# Mutating a helical minibinder against an acyl-CoA dehydrogenase/oxidase domain

The starting design is a 68-residue minibinder whose two helices lie against a mostly helical target, a bacterial acyl-CoA dehydrogenase/oxidase C-terminal domain-containing protein. All structures and binding effects here are computed with a model, not measured.

Target: MQQERICFGKPLTEFQGIQFQFADMITQIEAARGMVYRAASMIDDGREIELIPRFASMAKYLATKVAMRVTTEAVEILGGHGYTKDHPVERMMRDAKGIQIYEGPSNIQKMVIARSLFKN

Starting design: MSDDDSSDDIIEDALEIMEEAREIFKEALKSFKHAVKHAKRLLEEDDSDDEELDELDEILELAELIEN

This is the structural model for those sequences.
């Protein structure tokens, strides 16, 4: 009850806090999207082919971190209201769980990135 | 494998990883849209100002552009 009424009603500063959270979340999604486009641009250019695995791995790693953070924050925003059995909150909790499946493979992506950074 | 085949394999592997990255951030976008729609529904229940609702609609439009 407190987050629902306070965050979207008055006073203005509480609604503005939710707006800032949304702005941060969408900015991070755009950053992950931009990393995918950067890797695609490198493929299109056909230059520095040996660096393409680094940037593809960076894109997947960033997307995973962003997805976990964004989904967690989204659940917290919804959880401030409390959830109901027929509310999207239960589906969002399942979506957050599904994204956590990618958490283990993130170490593989970090390994590829690190090897590219420190190779001789 | 040949030199040309090695470059093709590198690119093919990268494209698969990049598609996986796209699917992952689209899941994040789905969760984000649910949160915004929830906030919008709550504001509509409180008979809130049209300006606040318009701001949330603009955010949803941005999310649709990112998704496509």
């Amino acid at each position: 009850m407190q987050q629902e009424r306070i965050c979207f009603g008055k006073p203005l500063t509480e609604f503005q806090g939710i707006q800032f959270q949304f702005a941060d979340m969408i900015t991070q999604i755009e950053a992950a999207r931009g990393m995918v486009y950067r890797a695609a641009s490198m493929i299109d250019d056909g230059r520095e082919i040996e660096l393409i695995p680094r940037f593809a791995s960076m894109a997947k790693y960033l997307a995973t971190k962003v997805a976990m953070r964004v989904t967690t924050e989204a659940v917290e925003i919804l959880g401030g209201h409390g959830y109901t059995k027929d509310h999207p909150v239960e589906r969002m909790m399942r979506d957050a769980k599904g994204i956590q499946i990618y958490e283990g493979p993130s170490n593989i992506q970090k390994m590829v990135i690190a090897r590219s950074l420190f190779k001789n | 494998m040949s030199d040309d085949d090695s470059s093709d394999d590198i690119i093919e592997d990268a494209l698969e990883i990049m598609e996986e990255a796209r699917e992952i951030f689209k899941e994040a976008l789905k969760s984000f849209k649910h949160a915004v729609k929830h906030a919008k529904r709550l504001l509509e229940e409180d008979d809130s100002d049209d300006e606040e609702l318009d701001e949330l609609d603009e955010i949803l439009e941005l999310a649709e552009l990112i998704e496509n």

The first helix makes most of the contacts. Binder M18 lies against target A39, A40, I43 and A56, while binder F25 covers target A32, R33 and V36. Further along, binder F32 meets a hydrophobic patch of target F22, M25 and I26, which the second helix also borders. Binder E20 forms a salt bridge with target K60, and binder S31 hydrogen-bonds to target T71.

Each round introduces mutations into the running best, initially this design.

## Round 1: I11K, I24T, I66L

If I11K, I24T and I66L are made, binding is predicted to improve. Binder K11 still rests on target I43, as lysine's long hydrocarbon stem allows. The smaller T24 keeps target A63 but releases target K60 and Y102. Binder L66 retains target I26 and E30 and now packs against target R33, while binder N68 gains a backbone hydrogen bond with target Y37. No mutation can be credited alone, and all three enter the running best.

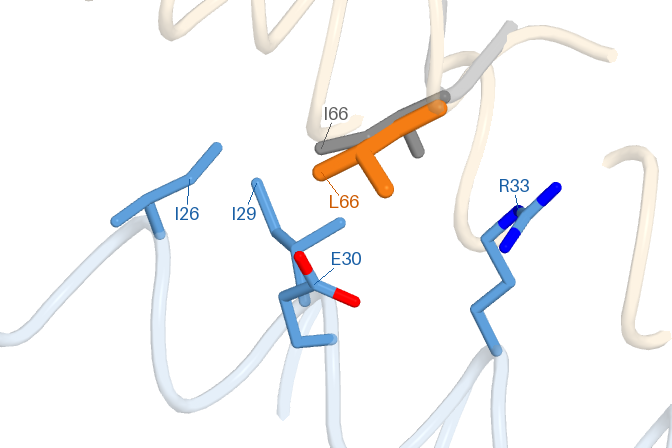
Binder I66L beside target I26, E30 and R33, with the old side chain gray, the new one orange and target residues blue. Here and below, any dashes link polar atoms that lie close in one sampled model; some don't hold up in repeat predictions, and the text doesn't count them.

## Round 2: L29I, L42R

With L29I and L42R, predicted binding moves downward. Binder I29 still touches target I29, but R42 gives up the leucine's contacts with target F8 and H81. Binder F25 and A28 also lose target A32 and I29, respectively, so branching near the backbone at position 29 may disturb its neighbors. Neither mutation is kept.

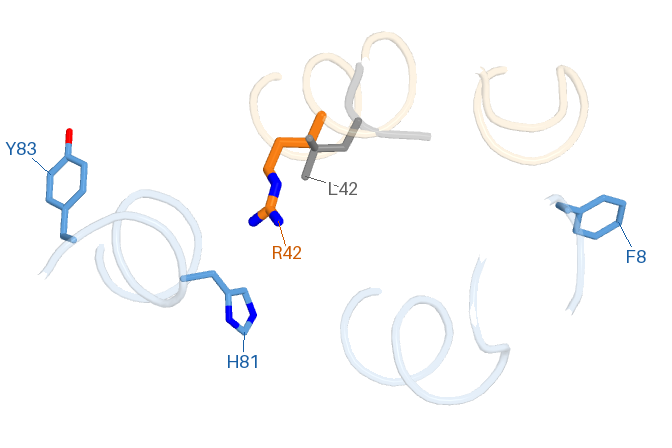
Binder L42R with target F8, H81 and Y83.

## Round 3: A21V, S31N, F32P

For A21V, S31N and F32P, the predicted binding outlook is strongly negative. The model cannot place the variant reliably, so only the former contacts offer clues. Binder A21 sat against target A59 and K60, S31 bonded to target T71, and F32 covered the hydrophobic patch. Proline removes that ring and tends to break helices, making it a plausible cause. The variant is discarded.

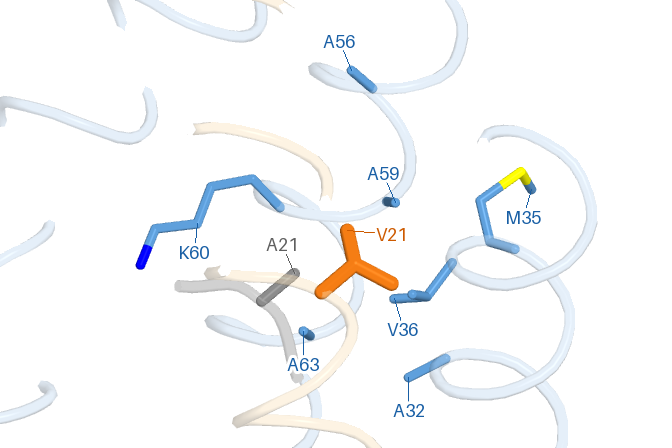
Binder A21V, laid onto the earlier pose, near target A59, K60 and A63.

## Round 4: A21Q, F25Q, E55T

Next to the running best, the A21Q, F25Q, E55T variant is predicted to bind far worse. Binder Q21 hydrogen-bonds to target T64, and Q25 to the backbone of target A63. However, the phenylalanine's packing on target A32, R33 and V36 disappears, as does the bond from binder E55 to target Q19. The new polar contacts apparently cannot repay these losses, and the running best stands.

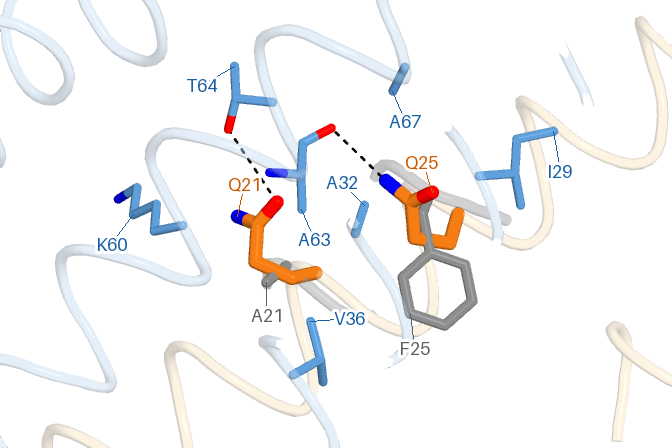
Binder F25Q and A21Q among target A32, V36, A63 and T64.

## Round 5: K11A, F32L, R41A

The computed verdict on K11A, F32L and R41A is strongly detrimental. Binder A11 scarcely reaches target I43, and A41 loses the arginine's salt bridge to target D86. Binder L32 touches the same residues as phenylalanine did, target F22, M25, I26 and I29, though it may fill the space less fully. All three are dropped.

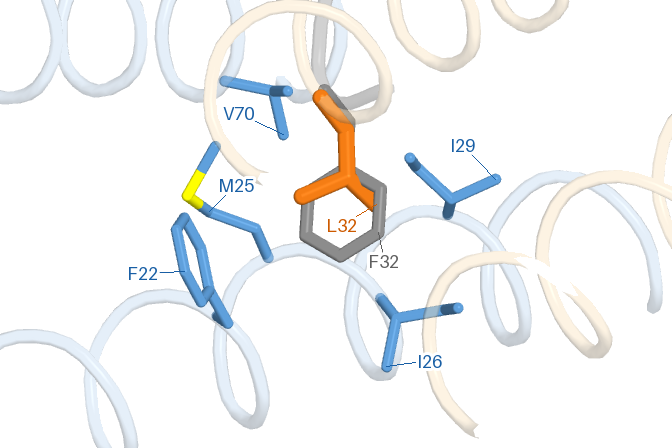
Binder F32L against target F22, M25, I26 and I29.

## Round 6: I17Y, A35M

The I17Y, A35M variant behaves in the model as a severely compromised binder, with no dependable placement. Previously, binder I17 lay on target A56 and K60, and A35 on target F22, A74 and I77. Either larger side chain might crowd its site, and neither is retained.

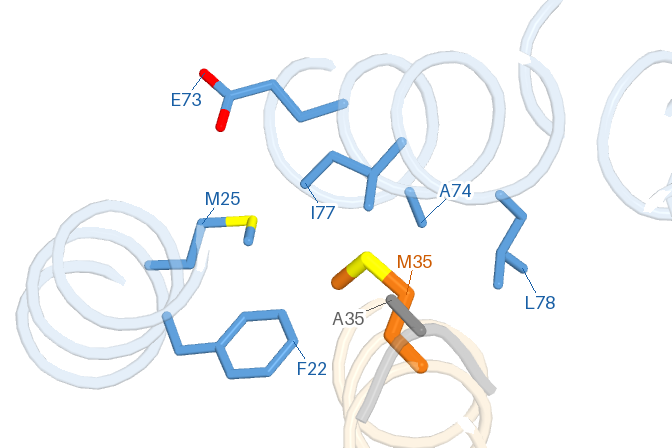
Binder A35M near target F22, A74 and I77.

## Round 7: H34V, A35I, R41K

If H34V, A35I and R41K are made, binding is expected to be comparable. Binder I35 keeps the alanine's partners and adds target L78, so this site can hold a larger residue. Binder V34 keeps target M92 but loses target P88, and K41 does not preserve the salt bridge to target D86, which therefore seems dispensable here. The running best is unchanged.

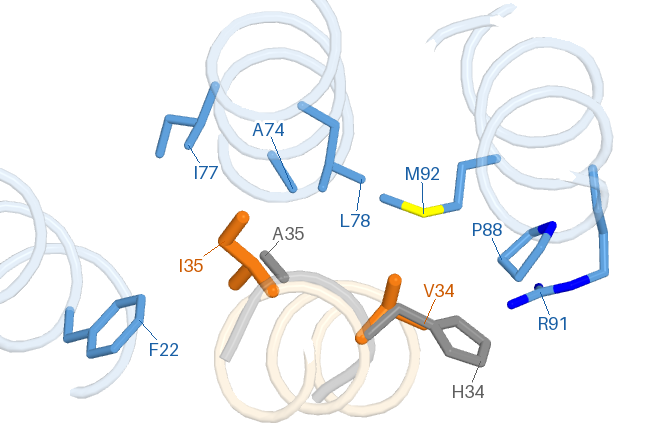
Binder A35I and H34V with target A74, I77, L78 and M92.

## Round 8: L42R, L43V

With L42R and L43V, predicted binding shows no clear shift. Binder V43 preserves the contact with target F15, whereas R42 loses target F8 and only grazes target H81. Leucine at 42 thus looks unnecessary, which turns suspicion for round 2 toward L29I. The pair is not adopted.

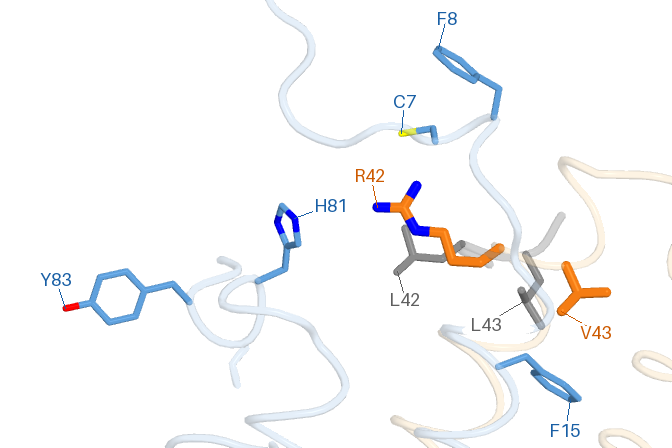
Binder L42R and L43V near target F8, F15 and H81.

## Round 9: A21K, R22T, E52L

For A21K, R22T and E52L, the modelled outlook is strongly negative, and no trustworthy complex emerges. Binder R22 had only brushed target V36, and E52 lay on target F15. Lysine at 21 brings bulk and positive charge beside target K60, where alanine fitted, a likely but unproven difficulty. None is carried forward.

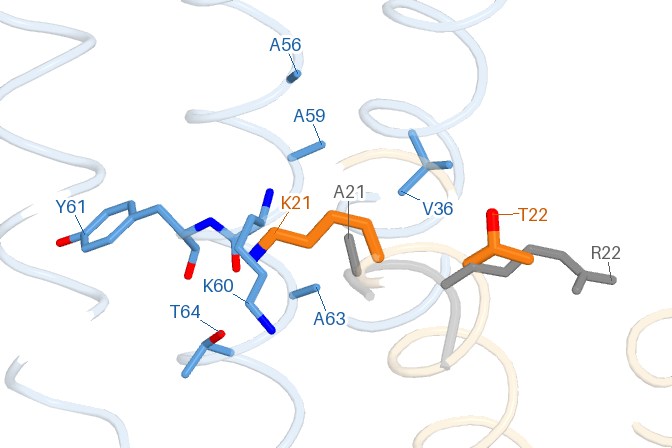
Binder A21K and R22T, laid onto the earlier pose, near target V36, A59 and K60.

## Round 10: F32H, L56A

Compared with the running best, the F32H, L56A variant is predicted to bind far worse, and its position is uncertain. Histidine offers a polar ring to the hydrophobic patch, while alanine shortens a leucine that touched target F15 and F22. Both plausibly weaken packing around target F22, and both are set aside.

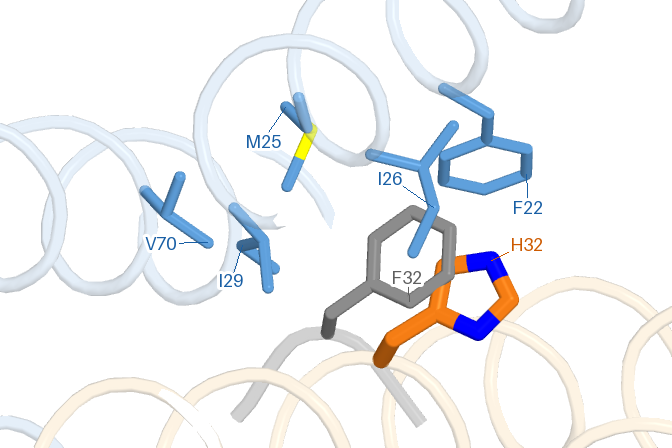
Binder F32H, laid onto the earlier pose, beside target F22, M25 and I26.

## Round 11: T24F, V36I, H38N

The model judges T24F, V36I and H38N strongly detrimental. Binder F24 reaches beyond target A63 to target T64, A67, I99 and Y102. Binder I36 stays on target F22, and N38 trades target H81 for target Y83 and a hydrogen bond to target H87. Although binder F25 loses target A32, these largely expanded contacts do not explain the decline. The running best stands.

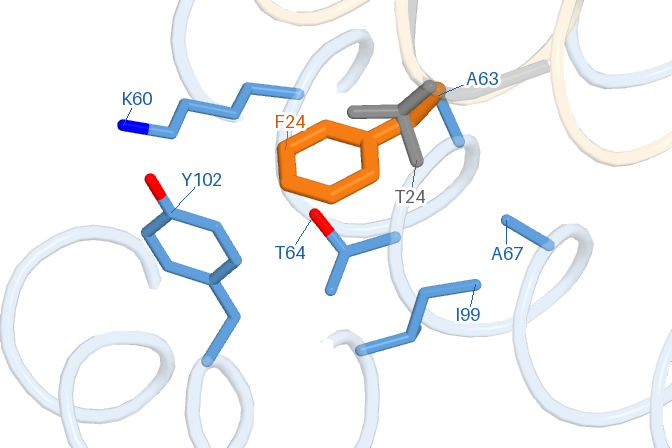
Binder T24F among target A63, T64, A67, I99 and Y102.

## Round 12: H34V, E52F, N68W

The H34V, E52F, N68W variant is modelled as a much poorer binder. Binder V34 touches target L78 and M92, and F52 adds target Q19 to its contact with target F15. Binder W68 settles on target R33 and V36, losing the backbone bond to target Y37, while binder F25 loses target A32 and V36. Since H34V was tolerated in round 7, the new aromatics are likelier causes, with tryptophan perhaps displacing binder F25. Nothing is kept.

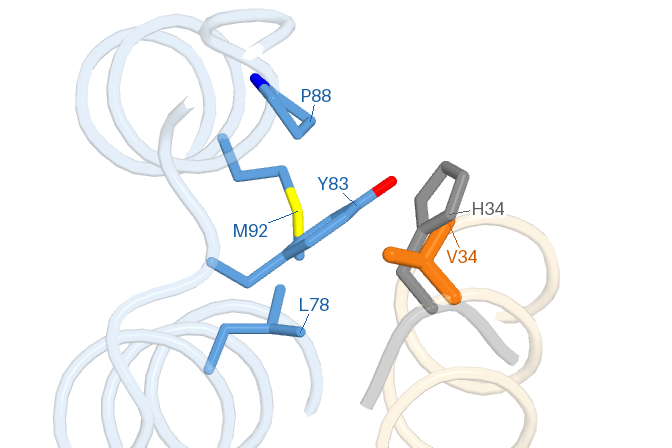
Binder H34V beside target L78, P88 and M92.

## Round 13: L42R, I59L

If L42R and I59L are made, binding is predicted to be better. Binder R42 again only grazes target H81, but L59 packs against target F22, which isoleucine hardly reached. L42R has now accompanied a decline, a tie and a gain, suggesting, without proving, that leucine's fit at 59 is what helps. Both mutations join the running best.

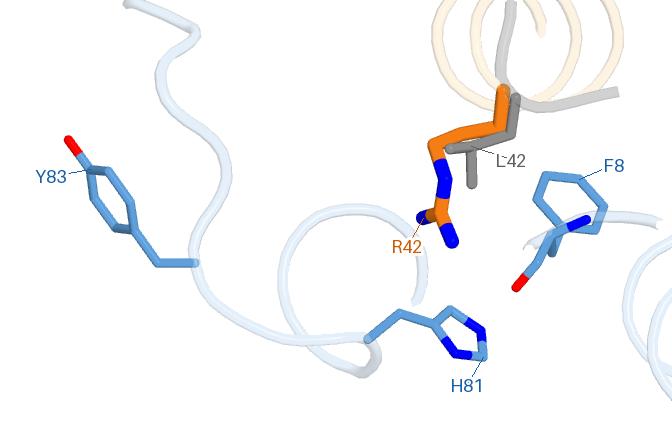
Binder L42R alongside target F8, H81 and Y83.

## Round 14: T24V, F25A, D46N

With T24V, F25A and D46N, predicted binding declines. Binder V24 keeps target A63, and position 46 stays marginal near target F8. Binder A25 cannot replace the ring's packing on target A32, R33 and V36, the likeliest cost, and binder N68 loses its bond to target Y37. The variant is dropped.

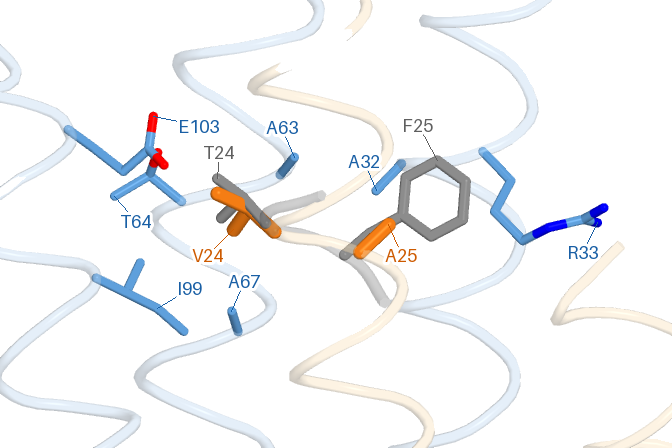
Binder T24V and F25A near target A32, R33 and A63.

## Round 15: I17K, D46E

For I17K and D46E, the predicted outlook is neutral. Binder K17 keeps target A56 and K60 and adds a hydrogen bond to target S57, while binder M18 loses target A56. Binder E46 makes no lasting contact, giving up only a faint one with target F8. Position 17 seems to accept a flexible charged residue, but the running best is unchanged.

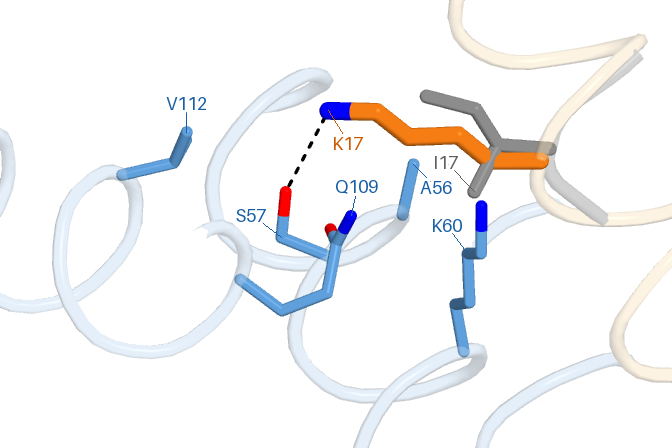
Binder I17K with target A56, S57 and K60.

## Round 16: A21S, A35L, L43I

Against the running best, the A21S, A35L, L43I variant is expected to bind far worse. Binder S21 only skims target A59 and K60, where alanine packed. Binder L35 adds target F22, M25 and L78, and I43 keeps target F15. Meanwhile, binder M18 slips off target A40 and I43, and binder F25 off target A32, suggesting that the first helix sits differently. All three are rejected.

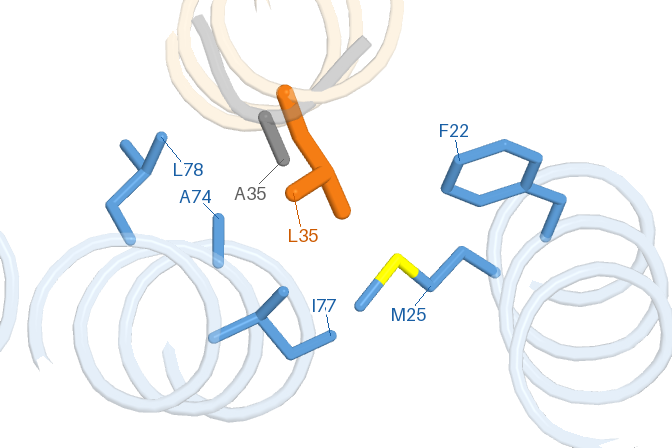
Binder A35L among target F22, M25, A74, I77 and L78.

## Round 17: T24D, A28F

The computed verdict on T24D and A28F is strongly detrimental, with no reliable bound arrangement. Binder A28 nestled among target I29, A67 and V70, where a ring probably lacks room. Aspartate at 24 would also put a charge against nonpolar target A63. Neither is kept.

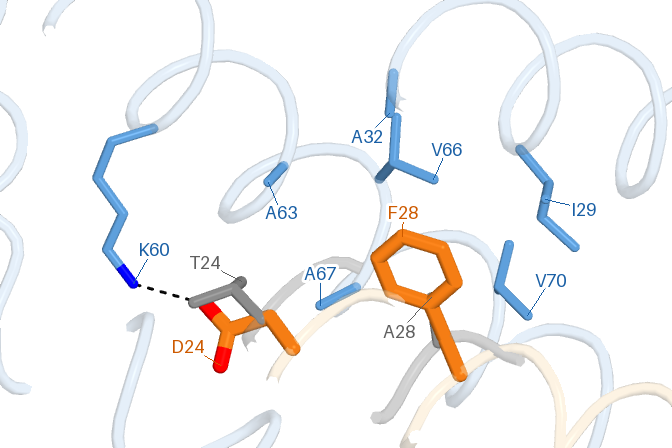
Binder A28F and T24D, laid onto the earlier pose, near target I29, A63, A67 and V70.

## Round 18: L15F, A35E

The L15F, A35E variant is predicted to be a severely compromised binder, and it docks differently. Binder F15 moves from target I43 to target V36, Y37 and A40. Binder E35 leaves target A74 and I77 for target Y83, possibly because burying a charge at the original site is costly. The variant is discarded.

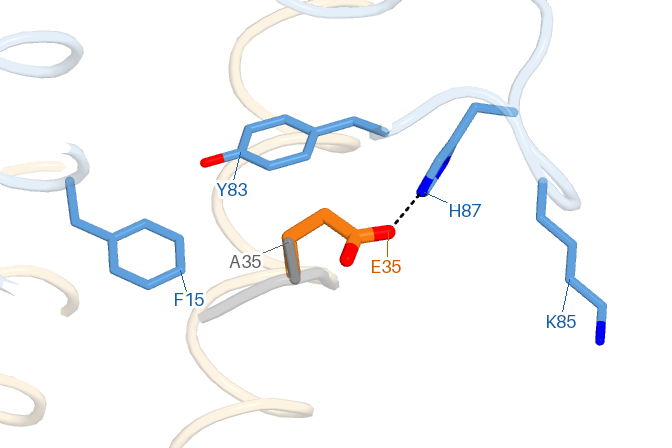
Binder A35E, with the old binder laid onto the new pose, near target F15, Y83, K85 and H87.

## The final design

The best design overall comes from round 13 and carries I11K, I24T, L42R, I59L and I66L. It is predicted to bind far better than the starting design, with a confidently modelled interface.

Final design: MSDDDSSDDIKEDALEIMEEARETFKEALKSFKHAVKHAKRRLEEDDSDDEELDELDELLELAELLEN

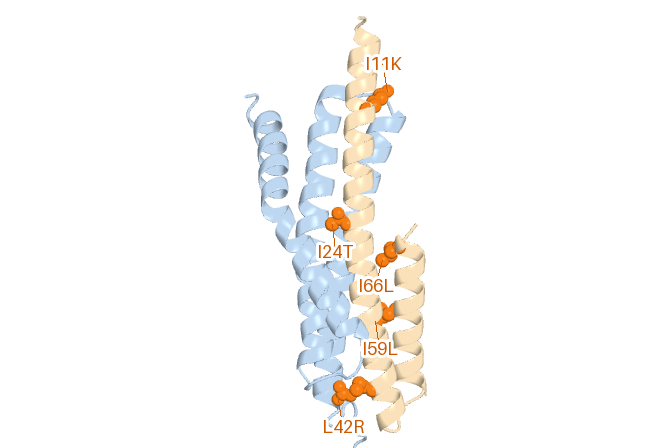
The final complex, with the target pale blue, the binder pale orange and side chains that differ from the start as orange spheres.

## What the target wants

The predictions favor close nonpolar packing along the first helix, though mutations always came in groups, so each preference is an inference. Binder M18 lies against target I43, F25 covers target A32, R33 and V36, and F32 fills the patch around target F22. Every variant replacing either phenylalanine fares worse. Between these large side chains, alanine is favored at binder 21 and 28. Binder 35 accommodates alanine or isoleucine, whereas variants with leucine, methionine or glutamate fare badly.

On the second helix, the predictions favor leucines at binder 56, 59 and 66, facing target F22 and I26. Binder 24 does well with threonine. The polar contacts of binder E20 with target K60 and binder S31 with target T71 persist in the final design, and binder 11, 17 and 42 can accept a long, positively charged side chain.

The changes to avoid are proline within a helix, bulk or charge at the close-fitting alanines, and polar replacements for the two phenylalanines. Extra contacts alone do not promise better predicted binding, particularly when binder M18 or F25 loses its packing in exchange.